The starting design is a 78-residue helical minibinder directed at the plasmid stabilization system protein ParE from Verrucomicrobiales. All structures and outcomes here come from computation rather than measurement.

Target sequence: MSSFELTYLADQDLEGIALYTLERWDEDQADKYLSAFDTHFEEIAEGYLHTRSFFKHRDDVRFSKCQKHVVFHLVREDEPPLILAVFHESMELMSRLKNRLEELD

Starting design: DQEEELEEEEEEELFRLAFAFLRERLSRIFEGNEAFQKLIEEIEEFFGNGDWEKVSEGMALLFEFIKAADARRRRRRQ

In silico complex, binder last:
């Protein structure tokens, strides 16, 4: 089937990213950004990507950077890697967006 | 050589980013879940105290809630 799997959370993360990028960028730039995630996940599955361990005492939860987003995945024995979450690397951007929606202003 | 041992500041920033994101996204899924709510409160306390070892332990448990959310979604589809 797939060379990787997505959690429900990760799938929703990507859906949100797609909506955000299509509203803010021209179509070509948005397409490049979104397509990069598919390539990134495939590279994780094939072992091509240099990833870093998120926790010091275990090495199965890993993170890597795809453009302005951080991708978390779980290495599993005899199963495809599981993409756990995808979040924007900047809390400042996320905070500004949240505040603007709440205050509108 | 940015990949030499992470400085304490870099680890701190990454844990704070991950926590803020996961708290926001998982709270809707696990609203009313006492174990989840207690874990969030404990991690916030550990951040406030600067107890990075306990922050790390709490974050590991929080990542397990990501998998729990996935299992709940699959069961609903059946």
């Amino acid at each position: 089937m797939s060379s990787f799997e997505l959690t429900y959370l990760a799938d929703q993360d990507l859906e949100g990213i797609a909506l955000y990028t299509l509203e803010r960028w021209d179509e070509d730039q948005a397409d490049k950004y979104l397509s990069a995630f598919d390539t990134h996940f495939e590279e994780i599955a094939e072992g091509y990507l240099h990833t870093r361990s998120f926790f010091k005492h275990r090495d199965d939860v890993r993170f890597s950077k795809c453009q302005k987003h951080v991708v978390f995945h779980l290495v599993r024995e005899d199963e495809p890697p599981l993409i756990l979450a995808v979040f924007h690397e900047s809390m400042e951007l996320m905070s500004r967006l949240k505040n603007r929606l709440e205050e509108l202003d | 050589d940015q990949e030499e041992e992470l400085e304490e500041e870099e680890e701190e920033e990454l844990f704070r980013l991950a926590f803020a994101f996961l708290r926001e996204r998982l709270s809707r899924i696990f609203e009313g879940n006492e174990a989840f709510q207690k874990l969030i409160e404990e991690i916030e306390e550990f951040f406030g105290n600067g107890d990075w070892e306990k922050v790390s332990e709490g974050m590991a448990l929080l990542f397990e809630f990501i998998k729990a959310a996935d299992a709940r979604r699959r069961r609903r589809r059946q």

The binder lays its first and third helices across the target's strands and neighboring loops. From the first helix, L14, F15 and A18 meet target F54, while L17 and F21 meet target F87. From the third, F63 lies among hydrophobic target side chains, and I66, D70 and R73 line up along target T7, Y8 and L9. Each trial alters the parent sequence, meaning the best design so far. Replacements always refer to the binder.

## Trial 1: positions 20, 21 and 66

In A20F/F21L/I66E, A20 has no lasting contact, F21 rests on target F87, and I66 lies against target T7, L9 and L84. Against the parent sequence, this variant is predicted to lose heavily on affinity. No reliable pose emerges. Putting a charge against hydrophobic side chains and removing an aromatic ring could both contribute.

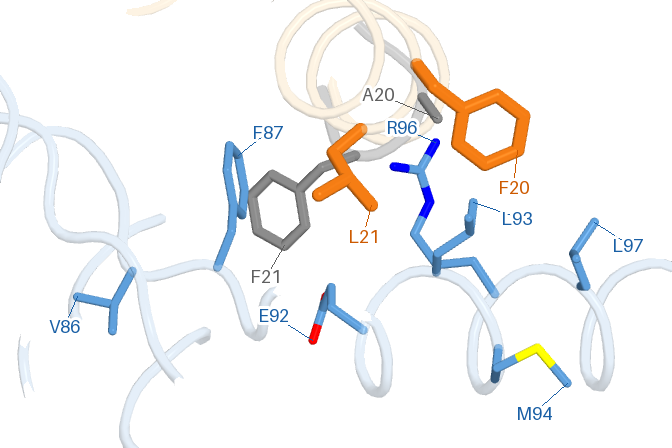
F21L and A20F near target F87, L93 and M94, with old side chains gray, new ones orange and target residues blue. Only one of the repeated predictions is pictured each time, with dashes for its possible hydrogen bonds; the text counts only contacts that most of the models share.

## Trial 2: positions 14, 25 and 63

L14E/R25K/F63A changes L14, which touches target F54 and F63, and R25, which touches target L9 and forms a salt bridge with target D13. Binder F63 sits among target F54, F55, V61, F72 and L84. This binder is expected to bind far less avidly than the parent sequence, and its placement is uncertain. Glutamate and alanine probably leave the hydrophobic patch poorly covered.

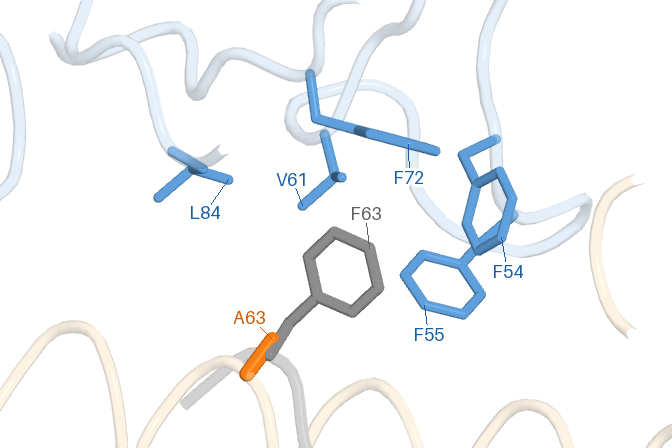
F63A laid onto the earlier design's pose, with target F54, F55, V61, F72 and L84.

## Trial 3: positions 24, 60 and 70

In E24Y/A60V/D70T, E24 has no regular partner and A60 touches target F55. D70 lies against target T7 and hydrogen-bonds to the backbone of target Y8. According to the prediction, the variant binds much worse than the parent sequence. It finds no dependable pose. Threonine may be unable to reproduce the carboxylate's backbone bond, though this replacement is not tested alone.

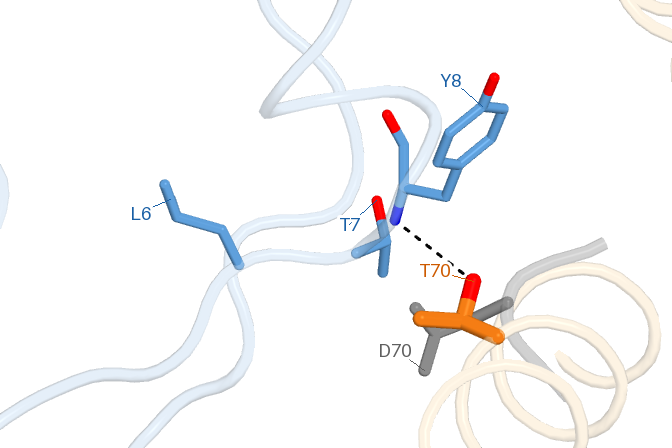
D70T beside target L6, T7 and Y8.

## Trial 4: positions 66 and 70

I66Y/D70S replaces neighbors on the third helix that both touch target T7, with D70 also holding the backbone of target Y8. The variant loses by a wide margin on predicted affinity and cannot be placed with confidence. Tyrosine may be too bulky for the isoleucine's site, and serine too short for the aspartate's bond.

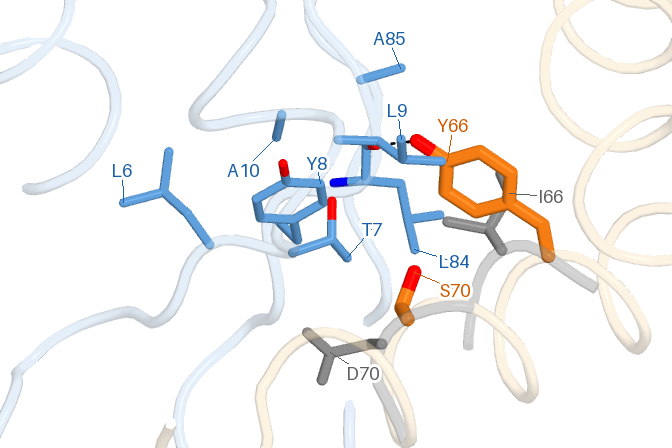
I66Y and D70S with target T7, Y8, L9 and L84.

## Trial 5: positions 20 and 21

A20L/F21L changes the noncontacting A20 and the ring that rests on target F87. The binder is expected to hold the target far less avidly than the parent sequence does.

L20 finds no partner, and L21 still touches target F87, but the pose shifts. I29 gains target L9, while E11 loses its salt bridge to target K56, binder F63 leaves target F72, and D70 loses its backbone bond. A ring at position 21 may help align the whole binder, although an effect of L20 cannot be excluded.

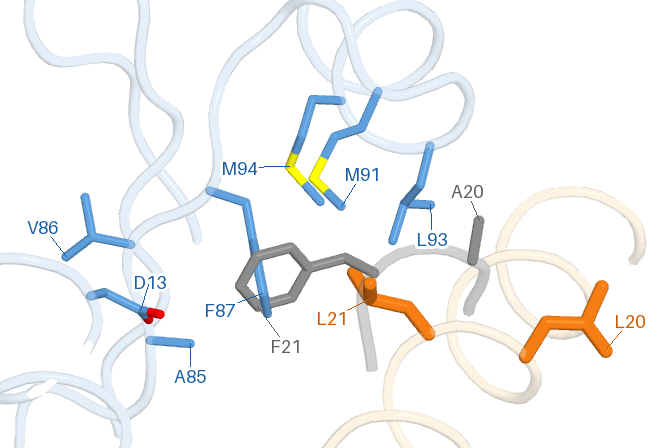
F21L and A20L near target D13, F87 and M94.

## Trial 6: positions 59, 63 and 67

In M59V/F63A/K67F, M59 touches target F54 and F55, binder F63 fills the adjoining hydrophobic patch, and K67 only grazes target L74 and L84. The prediction has this variant binding much worse than the parent sequence, with no trustworthy pose. Sharing F63A with trial 2 suggests that the space left by the ring is costly.

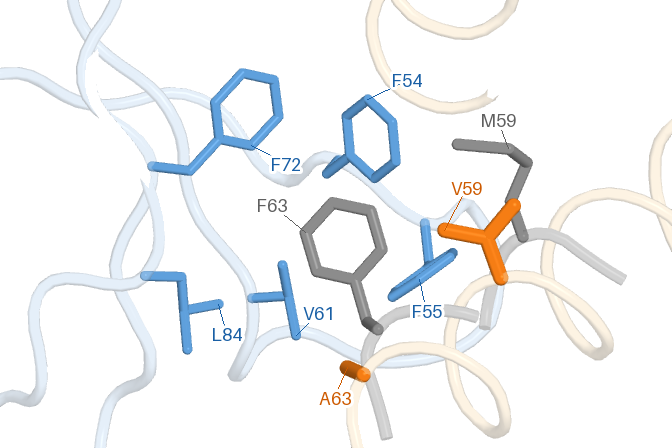
F63A and M59V with target F54, F55, V61, F72 and L84.

## Trial 7: positions 11 and 67

E11P/K67R replaces the salt-bridge partner of target K56 and the lysine near target L74 and L84. Against the parent sequence, the variant loses on computed affinity. The pose moves, P11 makes no lasting contact, and R67 touches target L82 while approaching target R76. Repulsion between the arginines and proline's distortion of the helix are both plausible causes.

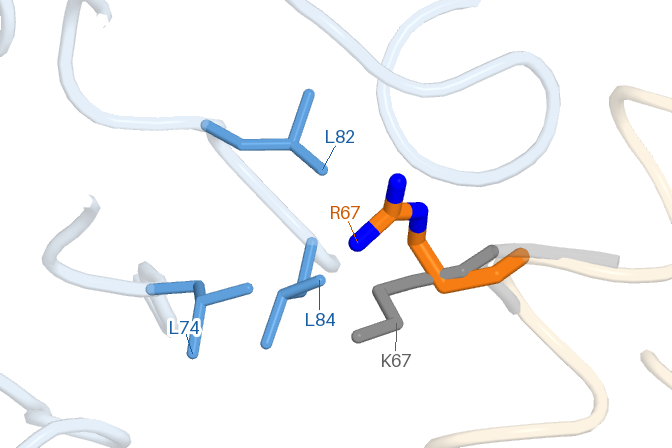
K67R beside target L74, L82 and L84.

## Trial 8: positions 21 and 73

F21H/R73Y changes the residues resting on target F87 and Y8, respectively. This binder is expected to bind more avidly than the parent sequence, and both replacements are carried forward.

H21 keeps the contact with target F87 and adds a hydrogen bond to target D13. Y73 stays against target Y8, while A18 loses target F54. Histidine seems suited to a site with both aromatic and acidic neighbors, since it offers a flat ring and a hydrogen-bond donor. The gain belongs to the pair, however, because neither replacement is tried alone.

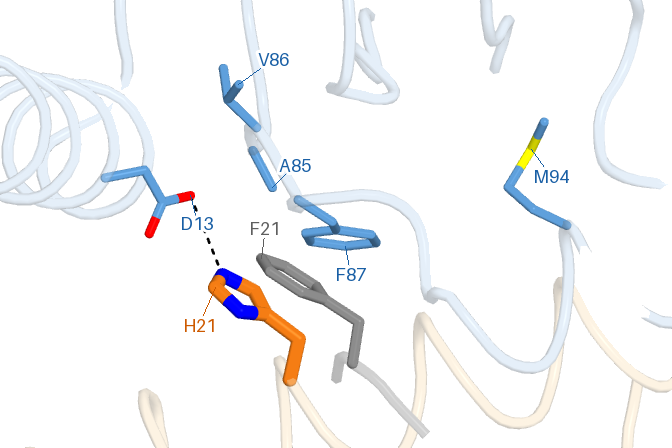
F21H with target D13, V86, F87 and M94.

## Trial 9: positions 17 and 25

L17H/R25H changes L17, now only brushing target H88, E89 and S90, and R25, which touches target L9 and Q12 and pairs with target D13. According to the prediction, the variant binds worse than the parent sequence. H17 reaches target F87, while H25 keeps only target L9. The lost salt bridge is one possible cost, and a polar ring fitting poorly at 17 is another.

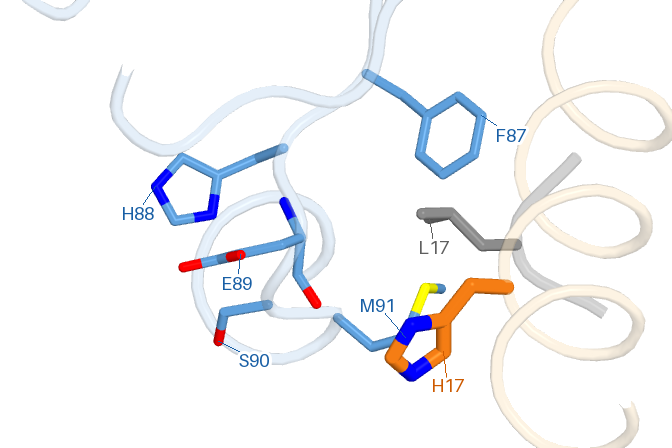
L17H near target F87, H88, E89 and M91.

## Trial 10: positions 25 and 60

R25Q/A60E replaces the arginine paired with target D13 and the alanine on target F55. The variant ties with the parent sequence on predicted affinity and is not kept. Q25 retains only target L9, and E60 still touches target F55. The salt bridge to target D13 therefore looks dispensable, unless E60 compensates for it.

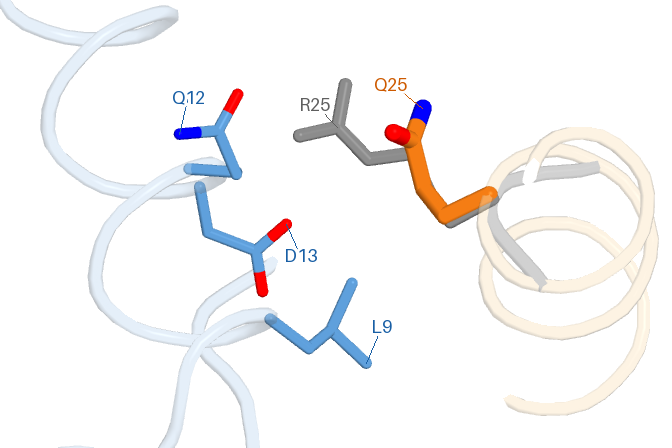
R25Q beside target L9, Q12 and D13.

## Trial 11: positions 15 and 70

In F15I/D70Y, F15 lies on target F54 and D70 bonds to the backbone of target Y8. This binder is expected to bind far less avidly than the parent sequence.

I15 keeps target F54. Y70 touches target T7 and L82 and hydrogen-bonds to target E5, but the backbone bond is gone. I66 also loses target T7, and R74 comes near the like charge of target R76. The new contacts apparently cannot replace the aspartate's fit, which agrees with trials 3 and 4.

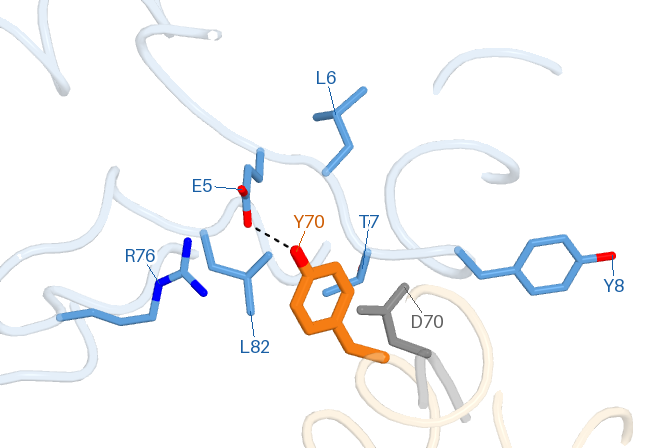
D70Y with target E5, T7, Y8, R76 and L82.

## Trial 12: positions 6, 15 and 74

In L6M/F15L/R74K, binder L6 has no regular partner, F15 touches target F54, and R74 skims target L6. The prediction shows binding about equal to that of the parent sequence, which stays in place. M6 remains free, L15 keeps target F54, K74 hydrogen-bonds to the backbone of target L6, and L17 gains target E89. Position 15 evidently need not be aromatic.

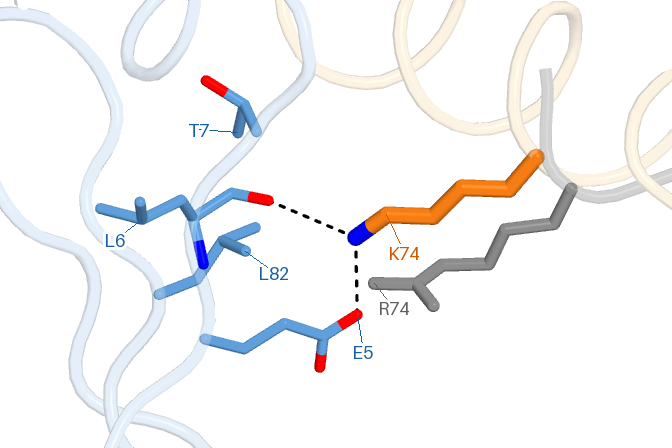
R74K near target E5, L6, T7 and L82.

## Trial 13: positions 4, 60 and 67

E4D/A60E/K67L changes the noncontacting loop residue E4, the alanine on target F55, and the lysine grazing target L74 and L84. Against the parent sequence, the variant wins on predicted affinity, and all three replacements are carried forward.

E60 keeps target F55 and forms a salt bridge with target R58. D4 lightly touches target R52, L67 brushes target L82 and L84, and L17 gains target E89. Since A60E also appears in trial 10, without that bridge or a gain, it cannot take sole credit. Leucine at 67 may help by removing a positive charge from a hydrophobic area near target R76.

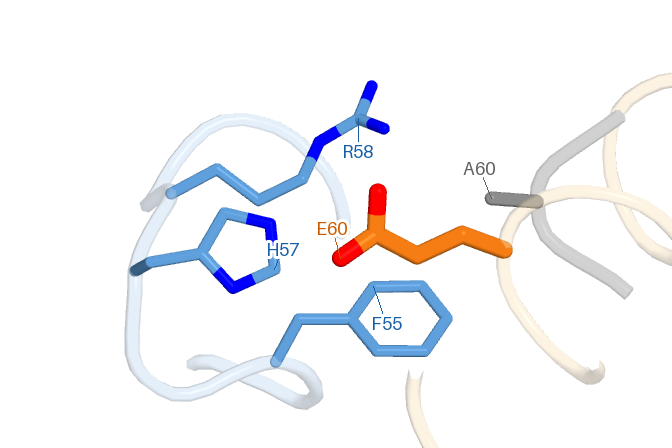
A60E with target F55, H57 and R58.

## Trial 14: positions 17 and 28

L17Q/R28H replaces L17, now against target F87, E89 and M91, and the noncontacting R28. This binder is expected to bind about as avidly as the parent sequence and is not adopted. Q17 keeps only target F87, H28 stays free, and A18 gains target F72. E60 loses its salt bridge with no clear penalty, further reason not to credit that bridge alone.

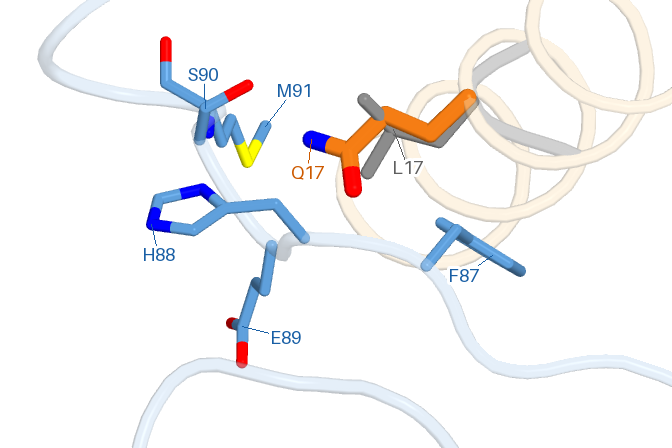
L17Q near target F87, E89 and M91.

## Trial 15: positions 28, 60 and 66

In R28K/E60W/I66M, R28 is free, E60 engages target F55 and R58, and I66 touches target T7, L9 and L84. According to the prediction, the variant binds worse than the parent sequence.

K28 makes no lasting contact, and W60 lies against target F55 and R58 without a charge pair. M66 loses target T7 and I29 loses target Y8, although M59 gains target F54. A looser fit along target T7 and Y8 may be responsible, as may tryptophan's bulk.

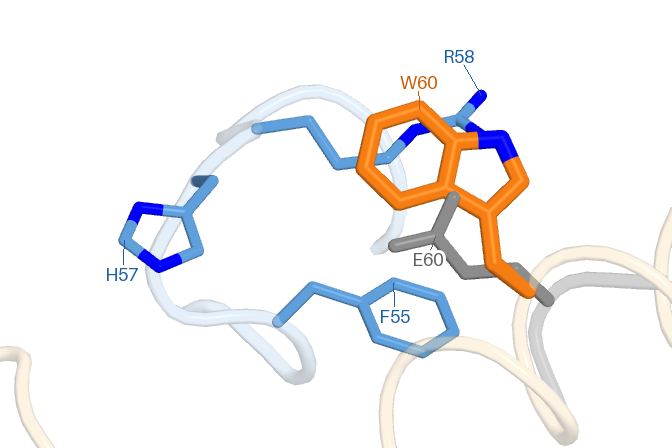
E60W beside target F55, H57 and R58.

## Trial 16: positions 15, 48 and 73

F15Y/G48K/Y73H changes F15 on target F54 and F55, the noncontacting G48 in the second helix, and Y73 on target Y8. The variant ties on computed affinity, so the parent sequence remains. Y15 keeps target F54 and hydrogen-bonds to its backbone but loses target F55. K48 stays free and H73 keeps target Y8. Both contact sites seem to accept another ring.

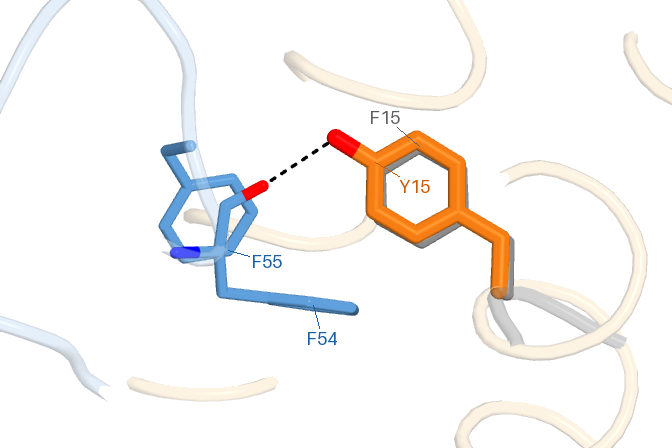
F15Y with target F54 and F55.

## Trial 17: positions 66 and 73

I66T/Y73L replaces the isoleucine against target T7, L9 and L84 and the tyrosine on target Y8. This binder is expected to bind less avidly than the parent sequence.

T66 only grazes target L9 and L84, while L73 touches target Y8 and L9. H21 trades its bond to target D13 for one to the backbone of target H88 and gains target M94. L22 takes over target F87 from L17 and A18. Threonine is probably too small and polar to fill the isoleucine's site, though L73 may contribute.

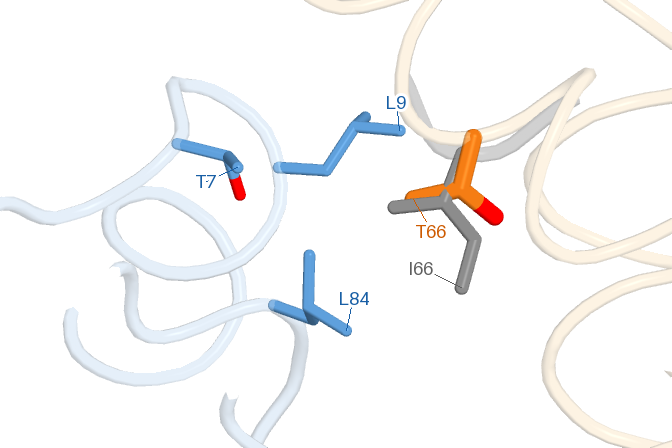
I66T with target T7, L9 and L84.

## Trial 18: positions 3 and 11

In E3D/E11N, E3 now has no regular partner and E11 pairs with target K56. According to the prediction, the variant binds no differently from the parent sequence, which is retained. Neither new residue makes a lasting contact, and A18 gains target F72. This salt bridge appears optional, so its loss alone is unlikely to explain trial 7.

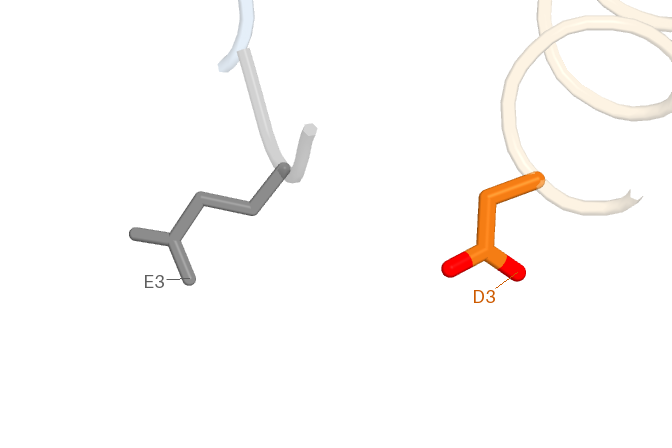
E3D with the old binder laid onto the new pose and no target residue close enough to draw.

## What the predictions favor

The best design overall comes from trial 13 and carries E4D/F21H/A60E/K67L/R73Y. It has a confidently modelled interface and is predicted to bind far better than the starting design.

Final design: DQEDELEEEEEEELFRLAFAHLRERLSRIFEGNEAFQKLIEEIEEFFGNGDWEKVSEGMELLFEFILAADARYRRRRQ

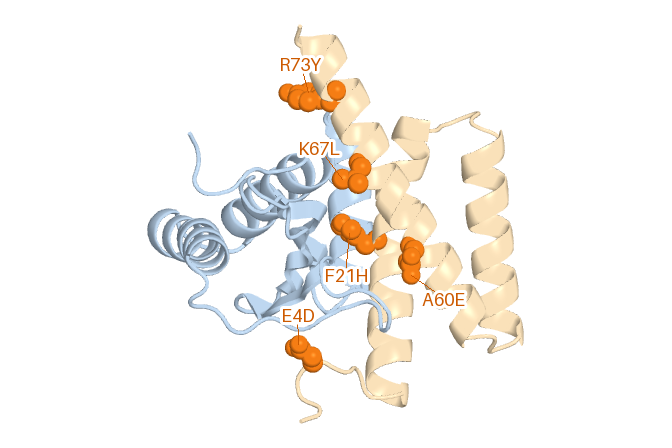
The whole final complex, with the target pale blue, the binder pale orange and side chains that differ from the start as orange spheres.

The predictions favor hydrophobic coverage of target F54, F55, F72 and F87, supplied chiefly by binder L14, F15 and F63. They also favor isoleucine at 66 against target T7, L9 and L84, and aspartate at 70 for the backbone of target Y8. Every variant altering 14, 63, 66 or 70 fares worse, though always with other replacements present.

Around this core, the favored design has histidine at 21 between target F87 and D13, a ring at 73 on target Y8, glutamate at 60 near target R58, and leucine at 67. Position 15 accepts leucine or tyrosine, position 17 accepts glutamine, and the salt bridges from 11, 25 and 60 each seem expendable.

The predictions argue against shrinking binder F63, putting charges at 14 or 66, changing the shape of I66, or giving up the backbone bond from D70. Leucine at 21, proline in the first helix and added positive charge near target R76 also appear only in variants predicted to bind more weakly.